User: The target is the bacterial endoribonuclease YoeB: MGKIRQKIYRKIVELIKDIDRSPFLGLGKPEPLKYELSGFWSRRINDEHRLVYQVTDTEIVIIACKYHYAE

The starting nanobody is: QVQLAETGGGLVQPGGARTLSCAASESVSRLLATGWYRQAPGKPRELVAEILLISFIFYGDSLKGRFTISRDNAANTVNLQMNNLAPEDTALYYCNAVRIVGLELDEYWGQGTQVTVSS

In silico complex, binder last:
Amino acid sequence: MGKIRQKIYRKIVELIKDIDRSPFLGLGKPEPLKYELSGFWSRRINDEHRLVYQVTDTEIVIIACKYHYAE
Amino acid sequence: QVQLAETGGGLVQPGGARTLSCAASESVSRLLATGWYRQAPGKPRELVAEILLISFIFYGDSLKGRFTISRDNAANTVNLQMNNLAPEDTALYYCNAVRIVGLELDEYWGQGTQVTVSS
Repeated sequence: MGKIRQKIYRKIVELIKDIDRSPFLGLGKPEPLKYELSGFWSRRINDEHRLVYQVTDTEIVIIACKYHYAE
Repeated sequence: QVQLAETGGGLVQPGGARTLSCAASESVSRLLATGWYRQAPGKPRELVAEILLISFIFYGDSLKGRFTISRDNAANTVNLQMNNLAPEDTALYYCNAVRIVGLELDEYWGQGTQVTVSS
């Protein structure tokens, strides 16, 4: 297992814990998504990748999303 | 609970190719990670390939270029294409998945499928 994989896993875990504490504010520049992903949010893992999630009563639902240019 | 079922193992000649398939009991698009590990007799289990989210793909050391992992959302499978197989690739190959439950990461394993490369 390489150092890059470990860093990405640690960042994802960090974001998940922050989402639990504050689902819509905090680390990774939380942004609400639009159109067919309305009701979902994103947080930045790095410059190119985002964690896409929806918070329910029982779990955080991860929906994997291709990097999307904001500008 | 995620159930994983591997297929595609068997006996292969050196230099040959084989595709392993792992069927999941829930949508692979909802899993944090899906991948393949292997364990040869007397050795620790090691990462072969993993898809984390959509676009993070990791391969075990020295497997890059010979092995390719992909996800088939329509079939709900995670596939491992193995090329130029050698006796050193003989192992029990396991499908693995990681799901987020609350604040924890839960891991799931298949029963494994044996790939044997004749020497």

Reply: All structures and binding outcomes here are computed predictions, with no measurements behind them.

User: Numbering sequentially along each chain, explain whether the nanobody's F58L mutant gains or loses affinity compared with the starting design.

Reply: It loses predicted affinity, so the starting design remains the incumbent. Phe58, in CDR2, rests against the target's Ile4, Arg5 and Ile8. The leucine mutant has no reliable docked position, which suggests that a smaller side chain cannot replace the broad ring.

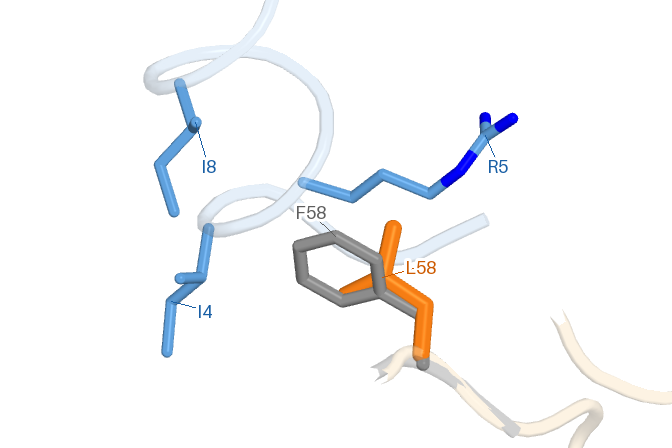
F58L beside target Ile4, Arg5 and Ile8, overlaid on the earlier pose, with the old side chain gray, the new one orange and target residues blue. Only one of the repeated predictions is pictured each time, with dashes for its possible hydrogen bonds; a bond that most other predictions lack is treated as absent in the text.

User: So if I introduce L52F, does binding go down?

Reply: Yes, predicted binding drops. Leu52 of CDR2 nestles among Ile8, Tyr9 and Ile12 on a target helix. With phenylalanine the binding arrangement becomes uncertain, perhaps because the ring is too bulky for that space.

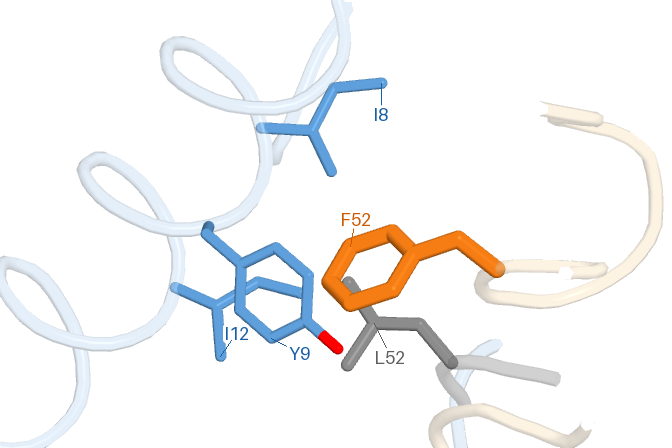
L52F with target Ile8, Tyr9 and Ile12.

User: Is L53H likely to be harmful to binding?

Reply: No, it is predicted to help, and this mutant becomes the incumbent. Leu53 in CDR2 makes nonpolar contact with target Ile12 and Ile45. Histidine instead lies against target Leu51 and hydrogen-bonds to the backbone of Arg50 and Val52 on the same strand. Elsewhere, binder Ile54 picks up target Tyr67, and framework Arg71 gains a hydrogen bond to the backbone of target Ala64. The benefit plausibly comes from ring nitrogens satisfying backbone groups that a leucine side chain cannot.

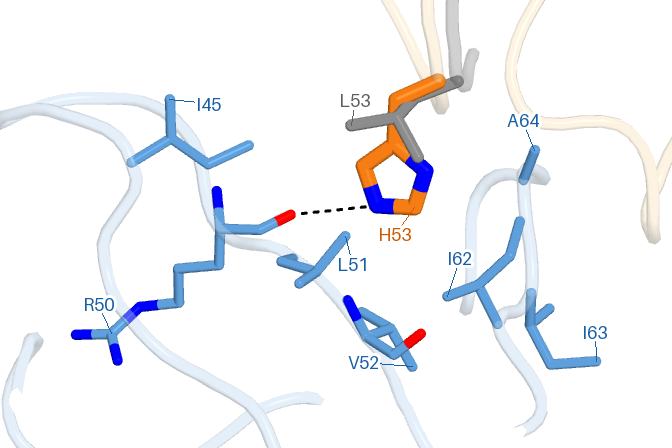
L53H amid target Ile45, Arg50, Leu51 and Val52.

User: Explain whether adding F58Q gains or loses affinity compared with this incumbent.

Reply: It loses a great deal of predicted affinity. In the incumbent, binder Phe58 leans on target Arg5, whereas the glutamine mutant cannot be placed with confidence. Since both a nonpolar and a polar replacement fare worse, the flat aromatic face probably matters.

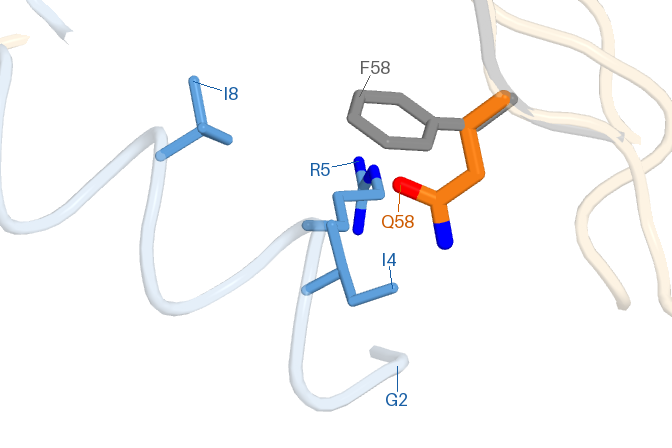
F58Q overlaid on the earlier pose, near target Ile4, Arg5 and Ile8.

User: If I introduce H53V, does binding go down?

Reply: Yes, it is predicted to drop sharply, and no dependable pose emerges. Valine's side chain cannot make the hydrogen bonds that binder His53 forms with the backbone of target Arg50 and Val52. Like the comparison with leucine, this suggests that hydrophobicity alone serves the site less well.

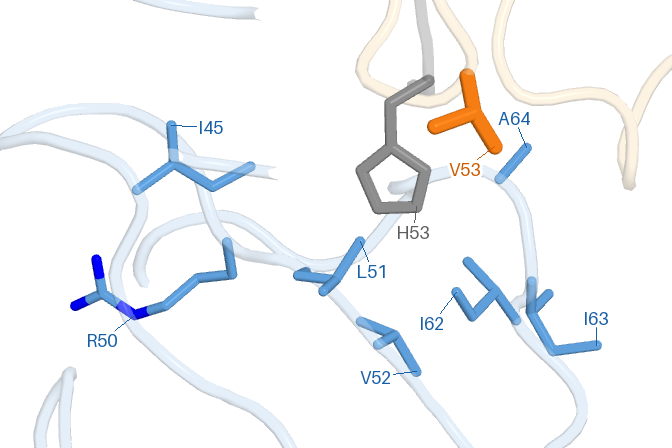
H53V alongside target Arg50, Leu51 and Val52.

User: Is L52Y likely to be harmful?

Reply: Yes, it is expected to be very harmful. Binder Leu52 fits against target Ile8, Tyr9 and Ile12, but tyrosine leaves the complex poorly defined. Both aromatic replacements may crowd the helix, and tyrosine might also bury a hydroxyl without a partner.

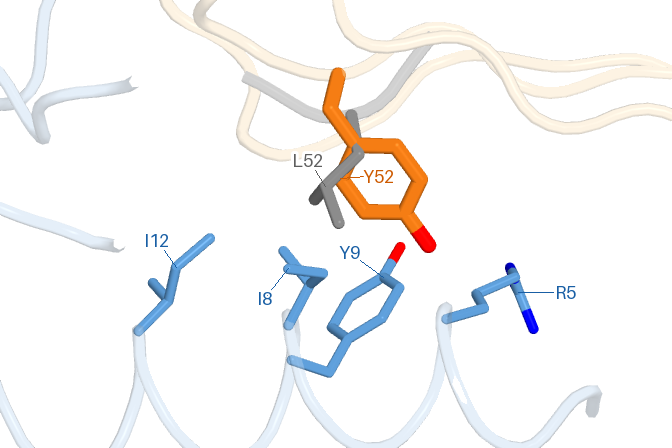
L52Y superimposed on the earlier pose, with target Arg5, Ile8, Tyr9 and Ile12.

User: Does the I100W mutant gain or lose affinity against the incumbent?

Reply: Its modelled affinity falls steeply. Ile100, in CDR3, touches target Ile16 on the helix and Ile62 on a strand. The mutant's contacts cannot be trusted, but a reasonable inference is that tryptophan is too large for this nonpolar junction.

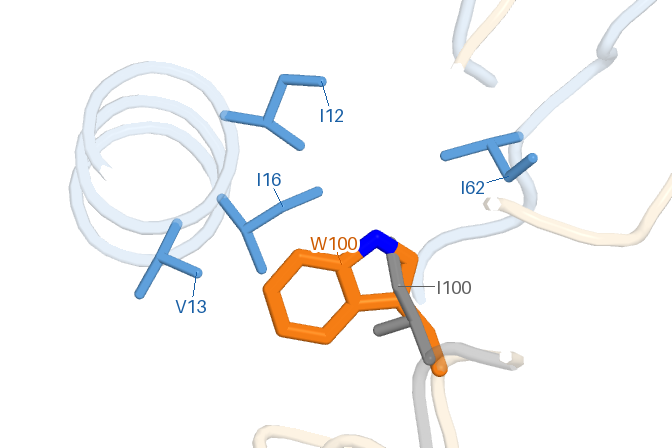
I100W laid onto the earlier pose, near target Ile12, Val13, Ile16 and Ile62.

User: So if I introduce I54M, does binding go down?

Reply: Yes, computed binding drops a long way. Ile54 of CDR2 lies along the target loop formed by Ala64, Cys65, Lys66 and Tyr67. Methionine yields no convincing placement. Although also hydrophobic, it is longer and more flexible, and may lack the compact shape this loop accommodates.

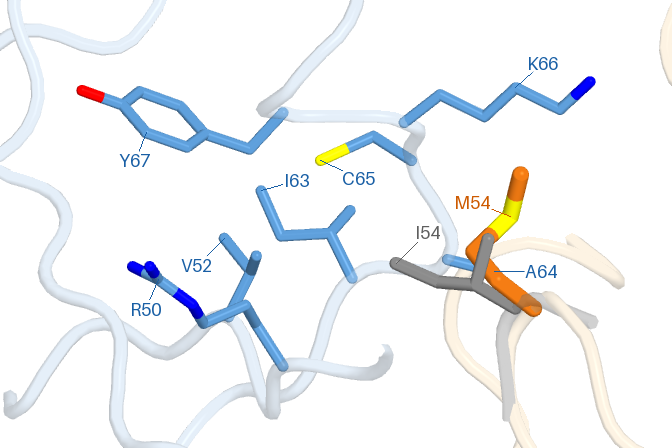
I54M next to target Ala64, Cys65, Lys66 and Tyr67.

User: Is I54T likely to harm binding?

Reply: Yes, the predicted harm is large, and it is unclear how the mutant would sit against the target's Ala64 to Tyr67 loop. Threonine keeps isoleucine's branching but is smaller and polar. Together with methionine, it suggests that the position needs both shape and nonpolar bulk.

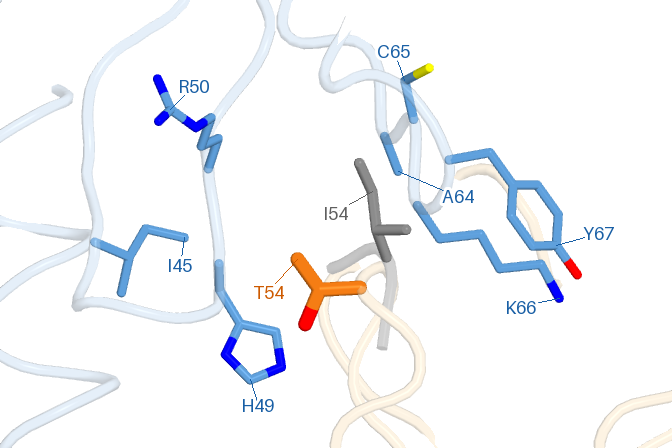
I54T with target His49 and Ala64 through Tyr67.

User: Explain whether L103Y gains or loses affinity compared with the incumbent.

Reply: It gains predicted affinity and joins L53H in the incumbent. Leu103 in CDR3 contacts only target Asp20, whereas tyrosine also reaches Ile16, Ile19 and Ile60. Binder His53 adds contact with target Ile62 as well. The larger ring seems to cover a hydrophobic patch between helix and strand that leucine leaves unused.

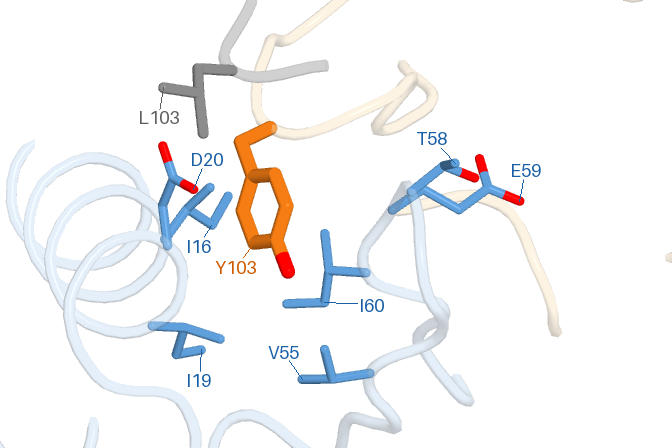
L103Y among target Ile16, Ile19, Asp20 and Ile60.

User: If I now add L32F, does binding go down?

Reply: Yes, modelled binding is far weaker. Leu32, in CDR1, sits against target Ile12, and with phenylalanine the nanobody finds no well-supported position. Binder Leu52 touches that same isoleucine, so there may be little room for a ring.

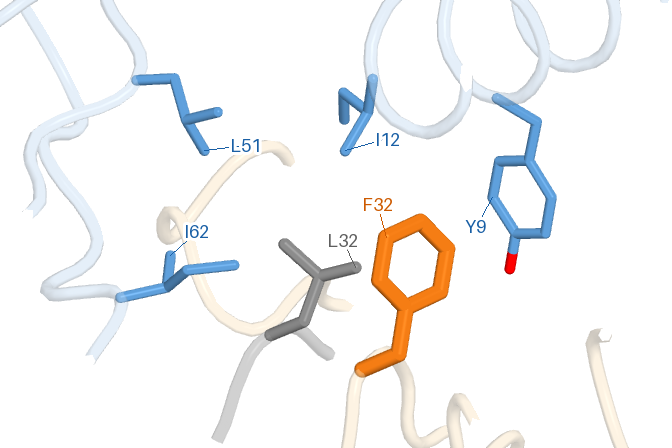
L32F near target Tyr9, Ile12, Leu51 and Ile62.

User: Is G102Y likely to be harmful?

Reply: Yes, it is predicted to be very damaging. Gly102 in CDR3 only grazes target Ile60, and tyrosine finds no consistent partner. Framework Leu47 gains contact with target Arg5, but binder Tyr103 loses target Ile19 and binder Arg30 loses target Val61. Glycine may permit a loop shape that seats the neighbouring tyrosine.

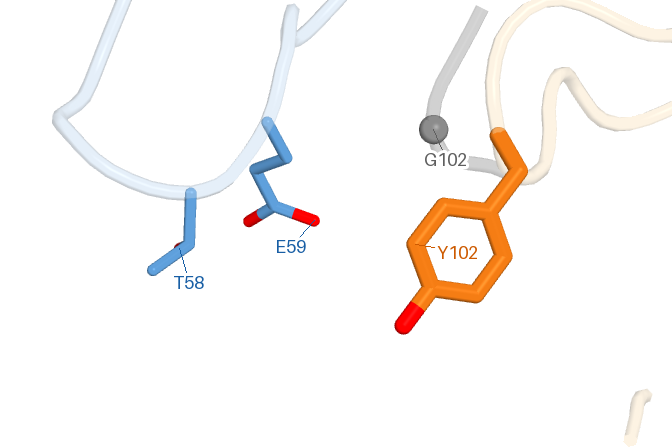
G102Y beside target Thr58 and Glu59.

User: Explain whether the F56I mutant gains or loses affinity.

Reply: It loses heavily in predicted affinity. Phe56 of CDR2 spans target Ile8, Ile45 and His49, while the mutant's docking is unresolved. Isoleucine probably lacks the reach and flat surface to bridge the helix and strands.

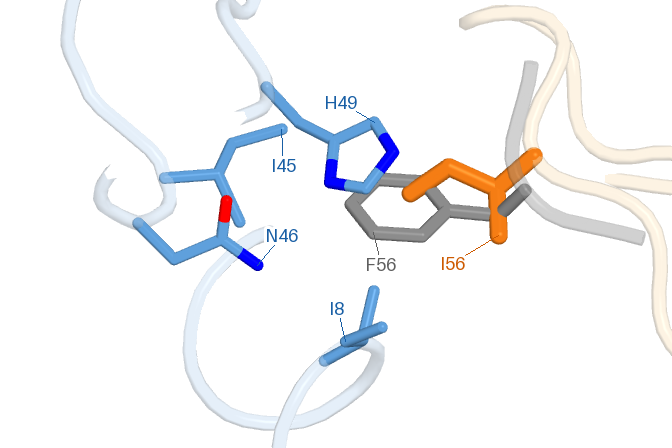
F56I with target Ile8, Ile45, Asn46 and His49.

User: So if I introduce Y103R, does binding go down?

Reply: Yes, it is expected to drop greatly. Arginine keeps contact with target Asp20 and forms a salt bridge to it, but gives up tyrosine's contacts with target Ile16, Ile19 and Ile60. Binder Arg30 also loses target Val61. The charge pair apparently cannot repay the lost hydrophobic packing.

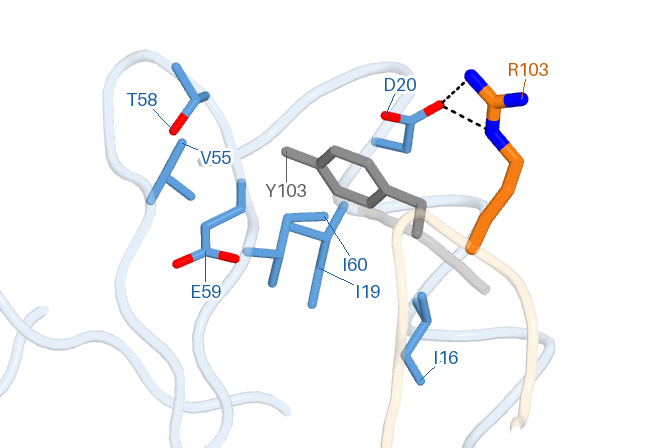
Y103R amid target Ile16, Ile19, Asp20 and Ile60.

User: Is S55G likely to hurt binding?

Reply: Yes, the predicted loss is large. Ser55 in CDR2 merely brushes target His49 in the incumbent, so its contacts do not explain why the mutant lacks a credible pose. Glycine might loosen the turn that presents binder His53, Ile54 and Phe56.

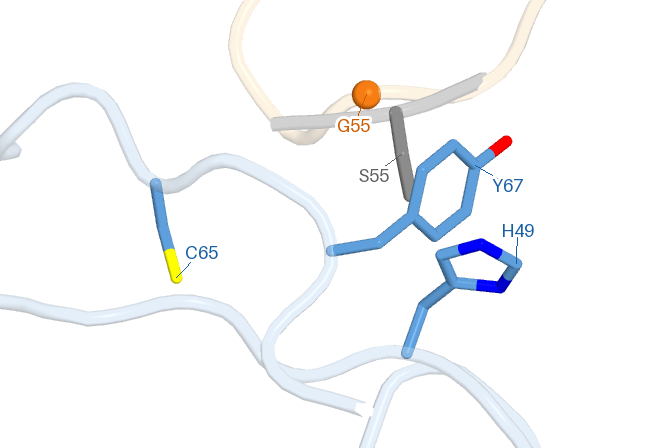
S55G near target His49, Cys65 and Tyr67.

User: Does S29L gain or lose affinity compared with the incumbent?

Reply: It gains modelled affinity and is carried forward with L53H and L103Y. At this CDR1 position, serine and leucine both touch target Cys65 and make a backbone-to-backbone hydrogen bond with target Ala64. The unchanged partners leave the gain unexplained, though leucine may bury more nonpolar surface.

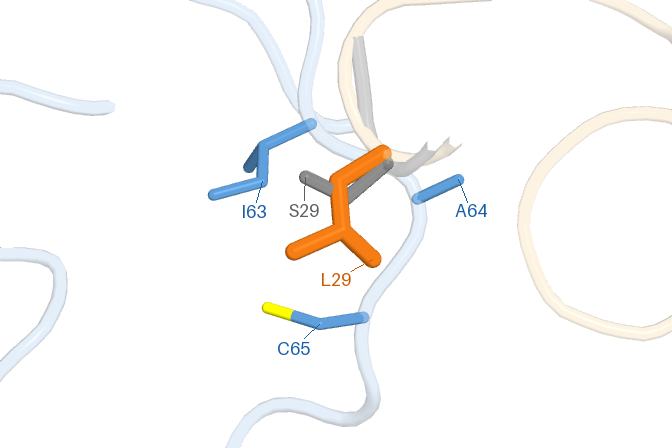
S29L alongside target Ile63, Ala64 and Cys65.

User: If I introduce F56I with Leu29 in place, does binding go down?

Reply: Yes, predicted binding again drops sharply. Binder Phe56 still bridges target Ile8, Ile45 and His49, and isoleucine again leaves the placement in doubt. The CDR1 mutation does not appear to make that ring dispensable.

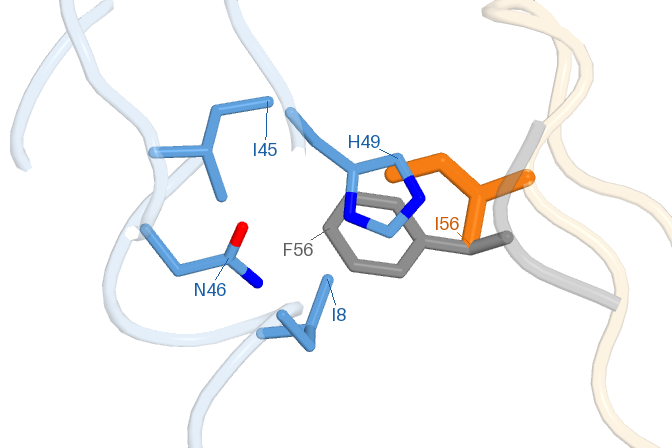
F56I beside target Ile8, Ile45, Asn46 and His49.

User: Which design is best overall?

Reply: The nanobody carrying S29L, L53H and L103Y is predicted to bind far better than the starting design, with moderate confidence in its modelled interface.

Its sequence is: QVQLAETGGGLVQPGGARTLSCAASESVLRLLATGWYRQAPGKPRELVAEILHISFIFYGDSLKGRFTISRDNAANTVNLQMNNLAPEDTALYYCNAVRIVGYELDEYWGQGTQVTVSS

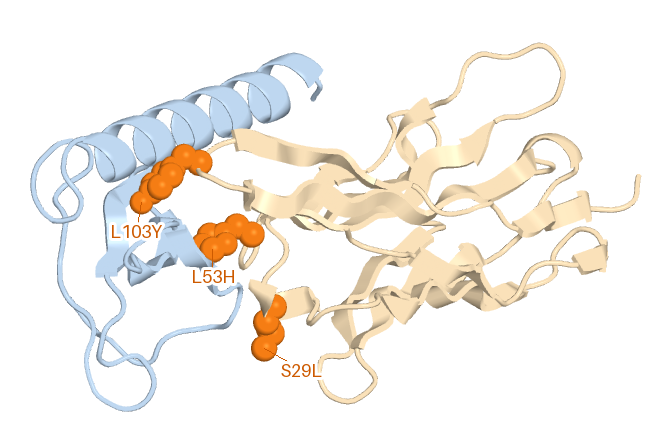
The whole final complex, with the target pale blue, the binder pale orange and the side chains changed by S29L, L53H and L103Y as orange spheres.

User: What does this target want from a binder?

Reply: The predictions favor closely fitted hydrophobic coverage of the target helix, supported by a few polar anchors. Medium aliphatic side chains suit the middle: binder Leu32, Leu52, Ile100 and Leu105 together cover target Ile8, Tyr9, Ile12, Val13 and Ile16. Aromatic rings suit the flanks, with binder Phe58 against target Arg5, binder Phe56 between target Ile8, Ile45 and His49, and binder Tyr103 over target Ile16, Ile19 and Ile60.

At the target's Arg50 to Val52 backbone, they favor a ring that can hydrogen-bond, as binder His53 does. Along the target's Ala64 to Tyr67 loop, they favor the binder's nonpolar Ile54 and Leu29. Binder Glu50 forms a salt bridge with target Arg5 and a hydrogen bond with target Tyr9, while framework Tyr37 and Arg71 hydrogen-bond to target Arg5 and the Ala64 backbone, respectively. No mutant tests these polar residues or Leu105, so their value is inferred from contacts alone.

The predictions argue against aromatic bulk at binder positions 32, 52 and 100, removing the rings at 53, 56 and 58, methionine or threonine at 54, and trading the packing at 103 for a salt bridge. They also favor keeping binder Ser55 and Gly102, which hardly touch the target but may shape the loops that do.